# Tuning an antibody interface against HapK

The starting design is an antibody Fv that sits against a mostly helical patch of its target, the REDY-like protein HapK from an Actinomycetes bacterium.

Starting design: VH: QVQLKESGPGLVAPSQSLSITCTVSGFSLTRYGVNWVRQPPGKGLEWLGMIWFGDDTDYNSALKSRLSISKDNSKSQVFLKMNSLHTDDTARYYCARNRYFGMDYWGQGTTLTVSS VL: DIQMTQSPASLSASVGETVTITCRASGNIGFFLAWYQQKQGKSPQLLVYYANYLLDGVPSRFSGSGSGTQYSLKINSLQPEDFGSYYCQHSESYPWTFGGGTKLEIK

Target: MKIFVLYRLKDGVSFDTYKRWSLGEDQPTLRVHTDVARFSVYATTAADASTAPYDVVEEIEVADLEAWTRVTESSDVKALGPAFEGFVDPDSVCILLGEEIAE

Backbone model:
């Protein structure tokens, strides 16, 4: 099961500073959680900037929604909240649950 | 337990070079960056620079031509080197762990005196 | 470079009083603001990060606030152990810079 978290960064936030947080705090914290099989973070661009609603797409692989709930309730993951609120435009946050279309 | 400890020469002559070692324990240098900060006697704090959890460094622009920060992850050591010392470089030198884009754990500091 | 102007430079207060220390940044620093306490002869200690979040173990009588270019550290009901020097520090851009400090003395 995939969890997609999409968002824009707040105006005035340096992408380099976001990247340092992403690599140094966010990604290591999520990747060591036993319920997280995979965590990837993408800087996104669009062919047309007027149609690019998101700056970042996160992809998290978990077994099921119960596993995702355990991840989001863990103290180490909750501790990421302050920085997320500081970097991210809250009105832009989109969370999608994804299943691969396959056989 | 997170700990940092600075070790340096104490007294150095002008125009020579400074080398200070920060030895860390309780965390990995592949997970956390380390800052260097100095404090002249009776004065405030001055950020010197840092090395990130990778090998990337950032320096105080006024001192950049004289500073070098490096590390050895396997020895849990961070190194500060400063060339062309002046008497104005007399200060207490701290290393501090980077977290939250701030410094959550500090060493006790080591005093450098630059005097002829 | 962003300069941090901290005020007052010194402050005298009694135990039980409430005090406020302020920092002004020369440019917008958003939430990239930390506060430190330094007691005489000791290393600085982090109190507040991201402008208004208390580090674990810091007493709840401390609070940080502000945004943009203006920030405050408030200490409610001063205790004897709160006397010392306080510094703000920004991390929005390089170099990182500290305010000039505020010496808080017992009256």
């Amino acid at each position: 099961m995939k969890i997609f978290v999409l968002y824009r960064l707040k105006d005035g936030v340096s992408f380099d500073t976001y990247k340092r947080w992403s690599l140094g705090e966010d990604q290591p914290t999520l990747r060591v959680h036993t319920d997280v099989a995979r965590f990837s973070v993408y800087a996104t661009t669009a062919a047309d900037a007027s149609t690019a609603p998101y700056d970042v797409v996160e992809e998290i692989e978990v077994a099921d929604l119960e596993a995702w709930t355990r991840v989001t309730e863990s103290s180490d993951v909750k501790a990421l909240g302050p920085a997320f609120e500081g970097f991210v435009d809250p009105d832009s946050v989109c969370i999608l649950l994804g299943e691969e279309i396959a056989e | 337990q997170v700990q940092l400890k600075e070790s340096g020469p104490g007294l150095v002559a002008p125009s020579q070079s400074l080398s200070i070692t920060c030895t860390v324990s309780g965390f990995s240098l592949t997970r956390y960056g380390v800052n260097w900060v100095r404090q002249p006697p009776g004065k405030g704090l001055e950020w010197l620079g840092m090395i990130w959890f990778g090998d990337d460094t950032d320096y105080n622009s006024a001192l950049k031509s004289r500073l070098s920060i490096s590390k050895d992850n396997s020895k849990s050591q961070v190194f500060l080197k400063m060339n062309s010392l002046h008497t104005d470089d007399t200060a207490r030198y701290y290393c501090a762990r980077n977290r939250y884009f701030g410094m959550d754990y500090w060493g006790q500091g080591t005093t450098l005196t630059v005097s002829s | 470079d962003i300069q941090m102007t901290q005020s007052p430079a010194s402050l005298s207060a009694s135990v039980g009083e409430t005090v406020t220390i302020t920092c002004r940044a020369s440019g917008n620093i958003g939430f990239f603001l930390a506060w430190y306490q330094q007691k005489q002869g000791k290393s600085p200690q982090l109190l507040v990060y991201y402008a208004n979040y208390l580090l674990d173990g810091v007493p709840s009588r401390f609070s940080g606030s502000g945004s943009g270019t203006q920030y405050s550290l408030k200490i409610n009901s001063l205790q004897p152990e709160d006397f010392g020097s306080y510094y703000c520090q920004h991390s929005e851009s390089y170099p990182w810079t500290f305010g000039g400090g505020t010496k808080l003395e017992i009256k």

All structures and effects described here are computed predictions about the interface, not measurements. Numbering runs sequentially along each chain. Antibody residues are marked heavy-chain or light-chain, and unmarked residues belong to HapK.

Heavy-chain F101 nestles among T17, R20, W21 and F87, while light-chain F31 lies across A83, G86 and F87. Heavy-chain W52 and D58 meet R20, heavy-chain F53 covers L23 and G24, and light-chain Y50 and Y53 reach P82. Each design below makes swaps in the template, the best design so far.

## The light-chain loops

What happens with light-chain F32L in CDR-L1 and light-chain W96Y in CDR-L3?

Result: The pair is predicted to be beneficial and enters the template. The leucine only grazes T17, where the old ring lay against T17 and F87, and neither residue at light-chain position 96 makes steady contact here. Elsewhere, the light-chain E92 backbone gains a hydrogen bond to T17, light-chain Y94 settles against R20, and heavy-chain R31 leaves P28. Smaller side chains may let CDR-L3 sit closer, but neither swap can be credited alone.

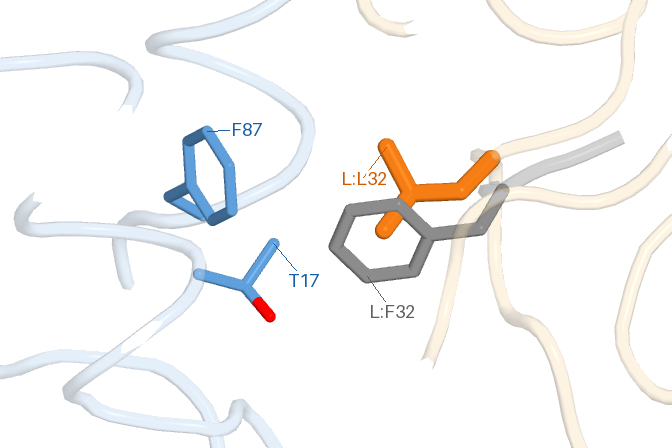
Light-chain F32L beside T17 and F87, with the old side chain gray, the new one orange and target residues blue. Dashes in these pictures mark polar contacts in a single prediction; the text goes by what most predictions agree on, which may be fewer bonds.

How does light-chain F31N, an amide in place of a ring, fare?

Result: It is predicted to weaken binding greatly. The modelled pose becomes uncertain, so new contacts cannot be read. Asparagine probably lacks the broad nonpolar face that covered A83, G86 and F87.

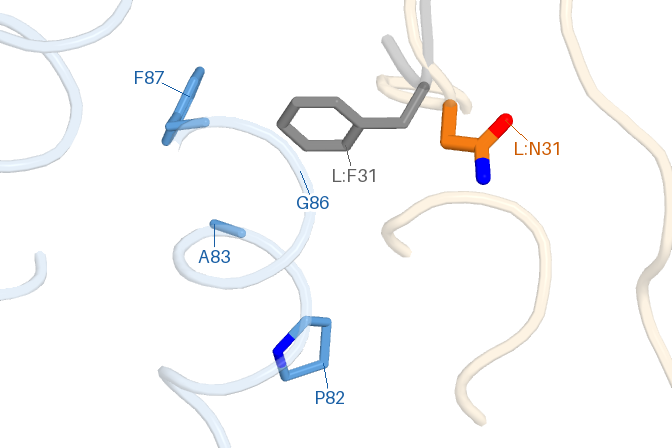
Light-chain F31N with target P82, A83, G86 and F87.

What does adding a side chain through light-chain G30I do?

Result: This swap is predicted to strengthen binding and is carried forward. Glycine had no lasting contact, whereas isoleucine reaches V13 and F87, and light-chain L32 now meets F87 too. The branched hydrocarbon appears to cover a hydrophobic patch that was going unused.

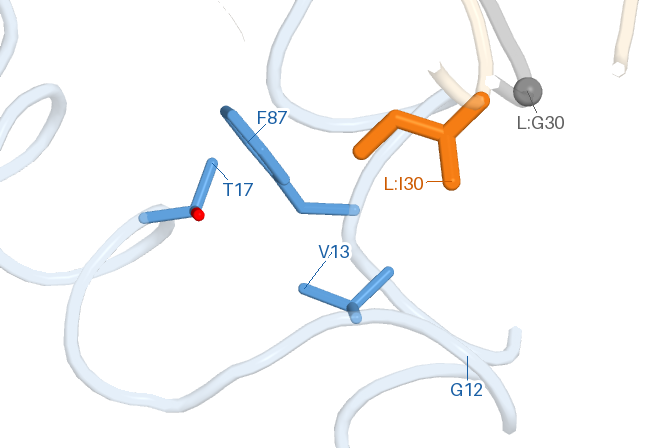
Light-chain G30I with target G12, V13, T17 and F87.

## CDR-H3 and its neighbours

What follows from heavy-chain R31L together with heavy-chain F101Y?

Result: The design is predicted to be strongly deleterious. In CDR-H1, leucine only brushes G24, P28 and V32, where arginine rested on P28. The tyrosine stays against R20, W21 and F87 and hydrogen-bonds to the backbones of T17 and W21. Burying its hydroxyl may cost more than those bonds repay, though either swap could be responsible.

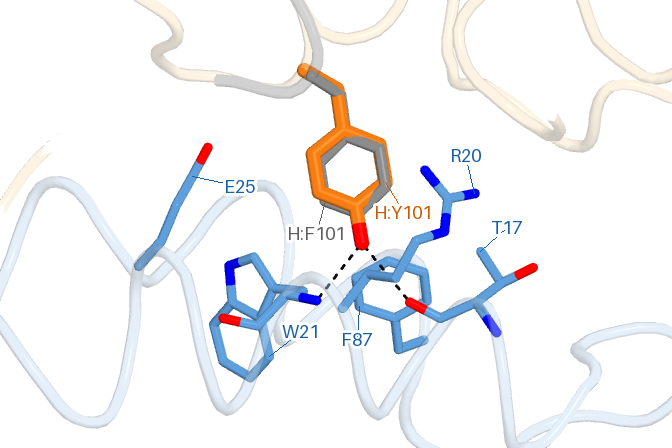
Heavy-chain F101Y with target T17, R20, W21 and F87.

How about the adjacent heavy-chain swaps Y100R and F101S?

Result: Predicted binding is much weaker. Arginine preserves the backbone hydrogen bond to E25, but serine gives up the ring's contacts and merely skims E25. Light-chain I30 loses F87, and light-chain S91 and Y96 lose the hydrogen bonds they make to R20 in the template. This suggests that the ring also supports its neighbours.

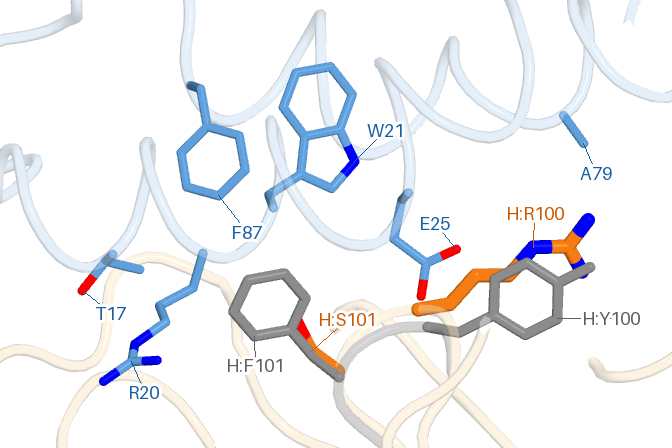
Heavy-chain Y100R and F101S with target T17, R20, W21, E25 and F87.

Where does heavy-chain R31I combined with light-chain Y50N lead?

Result: The combination is predicted to be highly deleterious. Isoleucine keeps P28 and adds V32, but asparagine scarcely reaches P82 and A83, which the tyrosine covered, and light-chain I30 loses F87. New CDR-H3 contacts, including a salt bridge from heavy-chain R99 to D76, apparently cannot compensate.

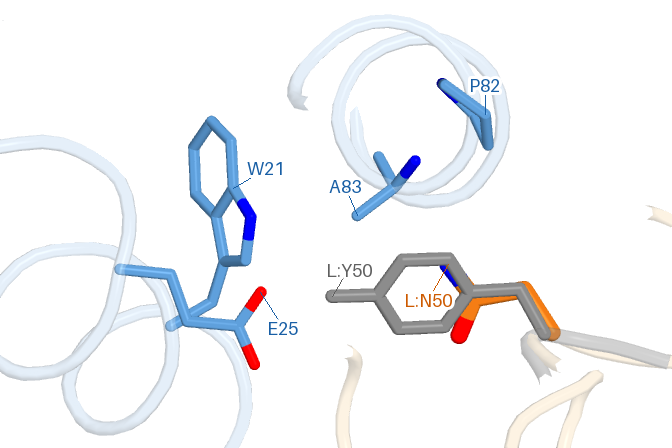
Light-chain Y50N with target P82 and A83.

What if light-chain F31I puts a branched hydrocarbon in CDR-L1?

Result: Binding is predicted to weaken sharply. Isoleucine retains G86 but loses A83 and F87. Hydrophobicity alone seems insufficient here, and the ring's reach and flatness probably matter.

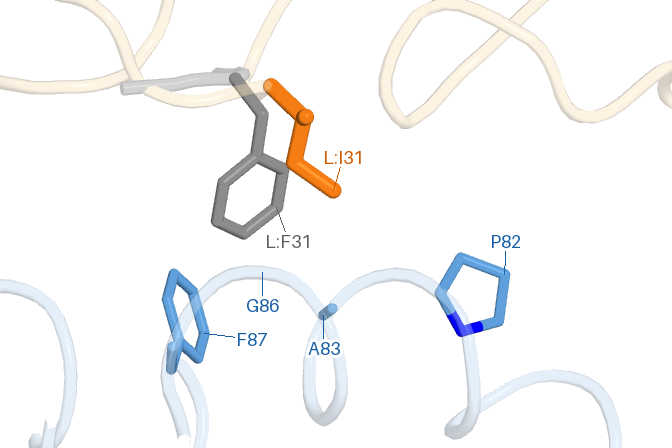
Light-chain F31I with target A83, G86 and F87.

How does heavy-chain F101S behave alongside light-chain Y96F?

Result: A strongly deleterious effect is predicted. The serine's backbone bonds to E25, but the ring's contacts with T17, R20, W21 and F87 vanish. Removing the light-chain Y96 hydroxyl also removes its hydrogen bond to R20, so both swaps plausibly contribute.

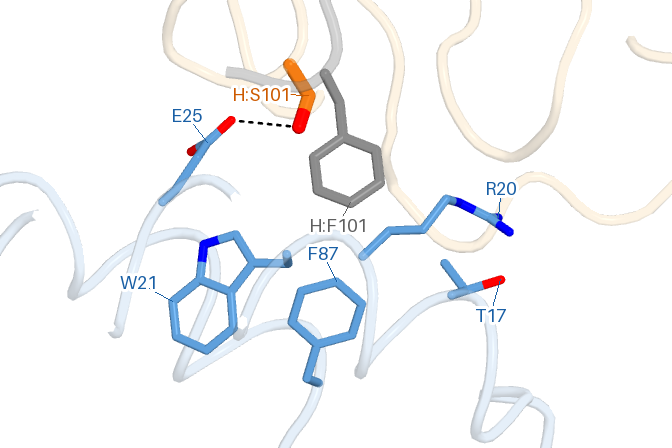
Heavy-chain F101S with target T17, R20, W21, E25 and F87.

## CDR-L3 beside T17 and R20

What comes of the conservative light-chain swaps L32M and E92D?

Result: They are predicted to weaken binding greatly. Methionine lies against T17, whereas leucine met F87. Aspartate keeps the backbone hydrogen bond to T17 but not the one to R20. Heavy-chain F101 and light-chain I30 both lose F87, and light-chain S91 loses its bond to R20, so small changes in shape seem to spread across the site.

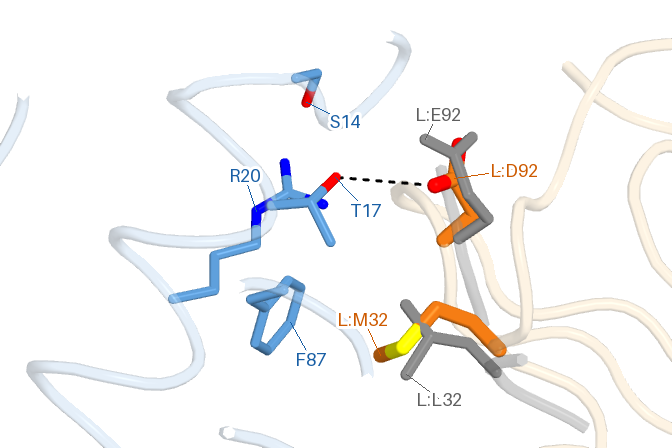
Light-chain L32M and E92D with target S14, T17, R20 and F87.

And if light-chain S91G and Y94F each remove a hydroxyl?

Result: The design is predicted to be beneficial and becomes the template. Glycine keeps serine's backbone hydrogen bond to R20, and phenylalanine leans on R20 as tyrosine did, so neither hydroxyl seems necessary. Heavy-chain R31 gains a bond to the G24 backbone, while heavy-chain Y100 loses its bond to E25. This exchange does not clearly explain the gain.

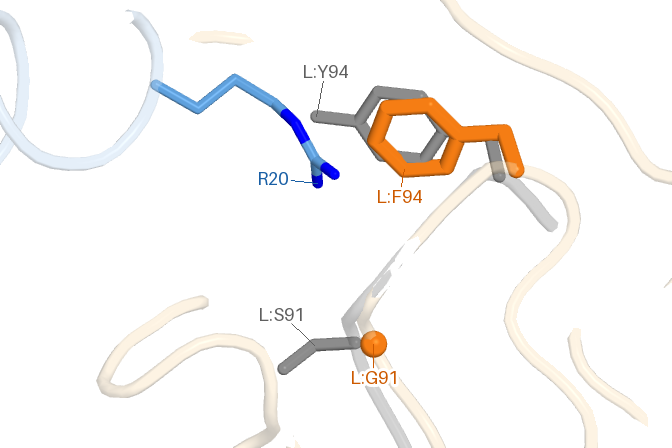
Light-chain S91G and Y94F with target R20.

## Aromatic residues along the helices

What is the effect of light-chain N28G with light-chain F31V?

Result: The prediction is strongly deleterious, and the antibody can no longer be placed reliably. The asparagine had only grazed G12. Given the earlier single swaps of light-chain F31, losing that ring is the likelier cause.

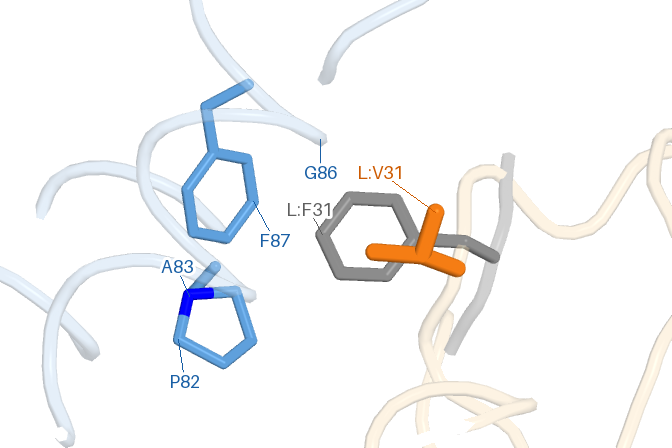
Light-chain F31V with target P82, A83, G86 and F87.

What does heavy-chain F101P do on its own?

Result: It is predicted to weaken binding severely. No dependable pose emerges. Proline removes the aromatic ring from among T17, R20, W21 and F87 and may also distort CDR-H3 by restricting its backbone.

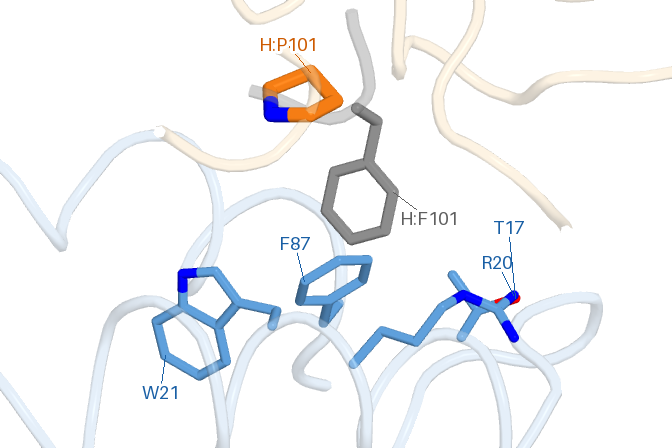
Heavy-chain F101P with target T17, R20, W21 and F87.

How does the interface respond to heavy-chain F53N in CDR-H2?

Result: The swap is predicted to be roughly neutral, and the template stays as it is. Ring contacts with L23 and G24 give way to a hydrogen bond to the L23 backbone, and heavy-chain W52 picks up G24. Among other shifts, heavy-chain R31 trades G24 and P28 for a salt bridge with D76, and heavy-chain R99 loses its bridge to E25. Gains and losses appear to cancel.

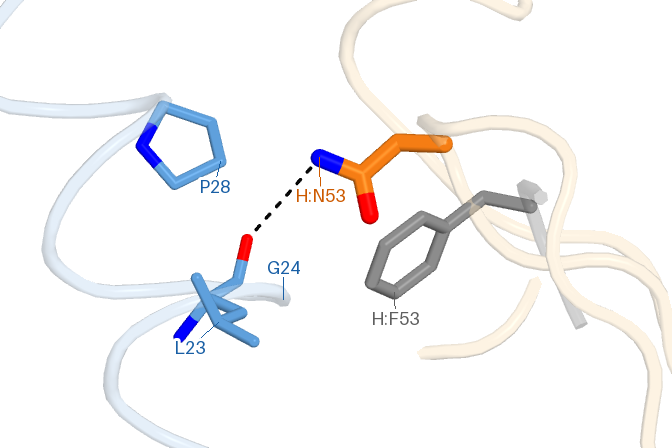
Heavy-chain F53N with target L23, G24 and P28.

What about heavy-chain N98E in CDR-H3 with light-chain Y53V in CDR-L2?

Result: Together they are predicted to strengthen binding, and both are kept. Glutamate comes just within reach of R20, where asparagine had no stable contact, and valine holds P82 as tyrosine did. Heavy-chain Y100 settles against E25, while light-chain Y50 loses P82. A negative charge near R20 may help, but neither swap is tested alone.

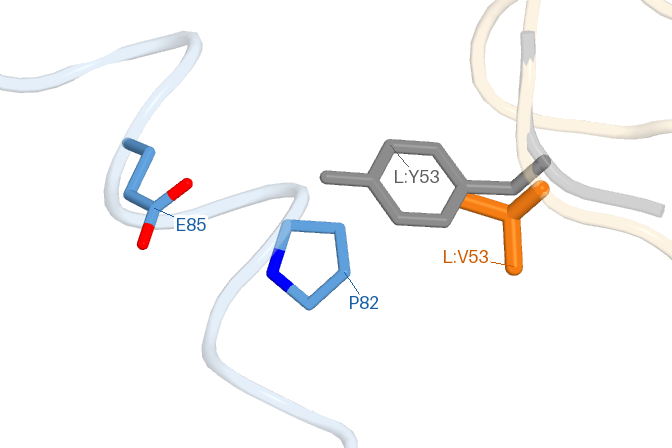
Light-chain Y53V with target P82 and E85.

How do heavy-chain F53R and Y100L fare together?

Result: This pair is predicted to be deleterious. Arginine replaces the ring's contacts at L23 and G24 with a hydrogen bond to the L23 backbone. Leucine bonds to E25 through its own backbone, where tyrosine lay against that residue. Heavy-chain E98 gains a salt bridge with R20, but light-chain I30 loses F87. The lost packing may outweigh the new polar contacts.

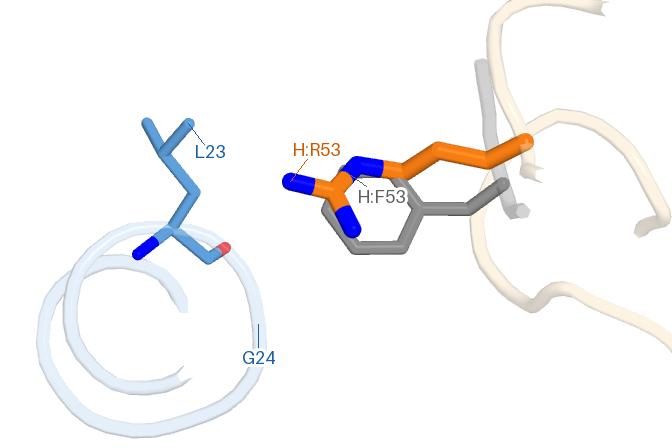
Heavy-chain F53R with target L23 and G24.

What happens when heavy-chain F53I accompanies heavy-chain F101G?

Result: Much weaker binding is predicted. Isoleucine loses G24 and hardly reaches L23, glycine keeps none of the ring's contacts, and light-chain Y96 loses its bond to R20. The space left beside W21 is probably the larger problem.

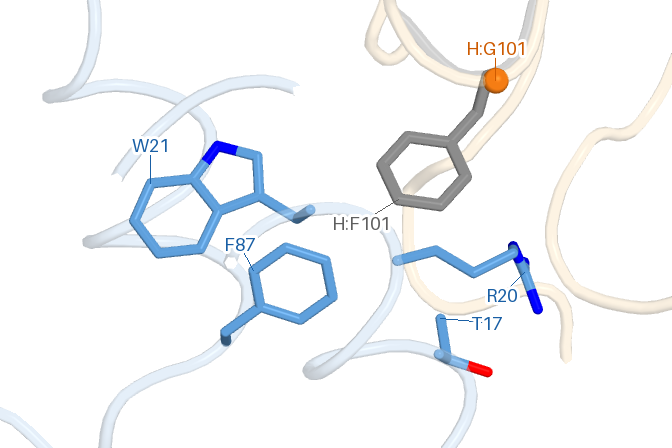
Heavy-chain F101G with target T17, R20, W21 and F87.

What if light-chain F31M is paired with the reversion light-chain F94Y?

Result: The design is predicted to be highly deleterious. Tyrosine stays against R20, but methionine makes no lasting contact where the ring spanned A83, G86 and F87. That points to the flexible methionine as the likelier cause.

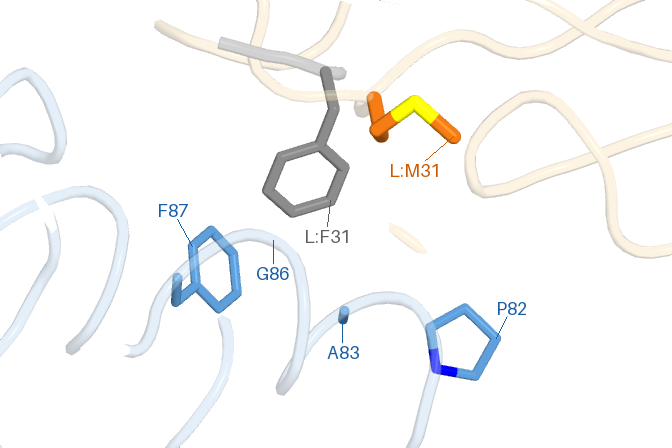
Light-chain F31M with target A83, G86 and F87.

What do heavy-chain R31D and F101H bring?

Result: They are predicted to weaken binding by a wide margin. Aspartate loses arginine's contacts with G24 and P28. Histidine touches W21 and bonds to the T17 backbone but no longer meets R20 or F87, and light-chain I30 also loses F87. A smaller, polar ring seems a poor substitute, although the charge reversal may contribute.

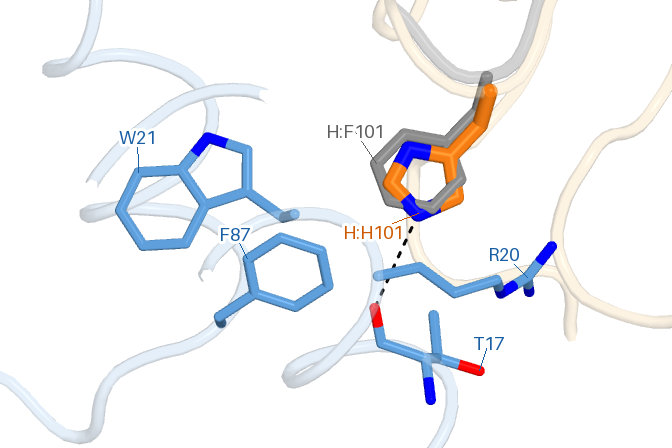
Heavy-chain F101H with target T17, R20, W21 and F87.

## The whole interface

The best design overall carries heavy-chain N98E and light-chain G30I, F32L, Y53V, S91G, Y94F and W96Y. Its interface is modelled with confidence, and it is predicted to bind far better than the starting design.

Final design: VH: QVQLKESGPGLVAPSQSLSITCTVSGFSLTRYGVNWVRQPPGKGLEWLGMIWFGDDTDYNSALKSRLSISKDNSKSQVFLKMNSLHTDDTARYYCARERYFGMDYWGQGTTLTVSS VL: DIQMTQSPASLSASVGETVTITCRASGNIIFLLAWYQQKQGKSPQLLVYYANVLLDGVPSRFSGSGSGTQYSLKINSLQPEDFGSYYCQHGESFPYTFGGGTKLEIK

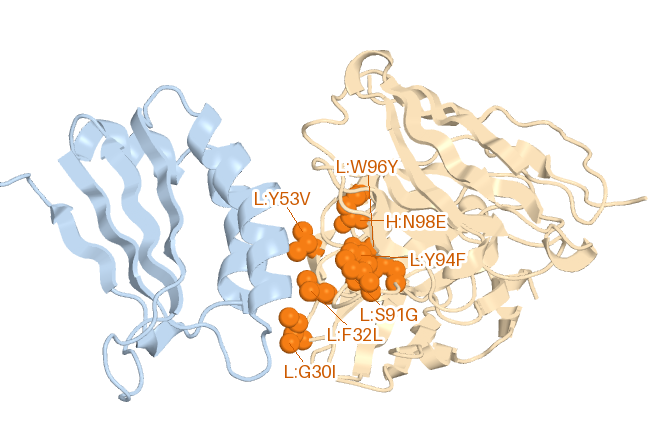
The final complex, with the target pale blue, the antibody pale orange and side chains that differ from the start as orange spheres.

The predictions favor phenylalanine at heavy-chain 101, among T17, R20, W21 and F87, and at light-chain 31, across A83, G86 and F87. Every design that replaces either ring fares far worse, although many also carry a second swap. Beside these rings, aliphatic light-chain I30 and L32 extend the hydrophobic cover of F87, with the isoleucine also reaching V13.

Around R20, the favored arrangement combines aromatic faces from heavy-chain W52 and light-chain F94 with hydrogen bonds from light-chain Y96 and the light-chain G91 backbone. Light-chain E92 bonds to T17, and heavy-chain R99 pairs with E25. There is more freedom at heavy-chain 53, which tolerates asparagine, and at light-chain 53, which accepts valine.

On less direct evidence, the predictions favor keeping heavy-chain R31 and light-chain Y50. They argue against loosening the cluster around F87, even in exchange for a new hydrogen bond or salt bridge.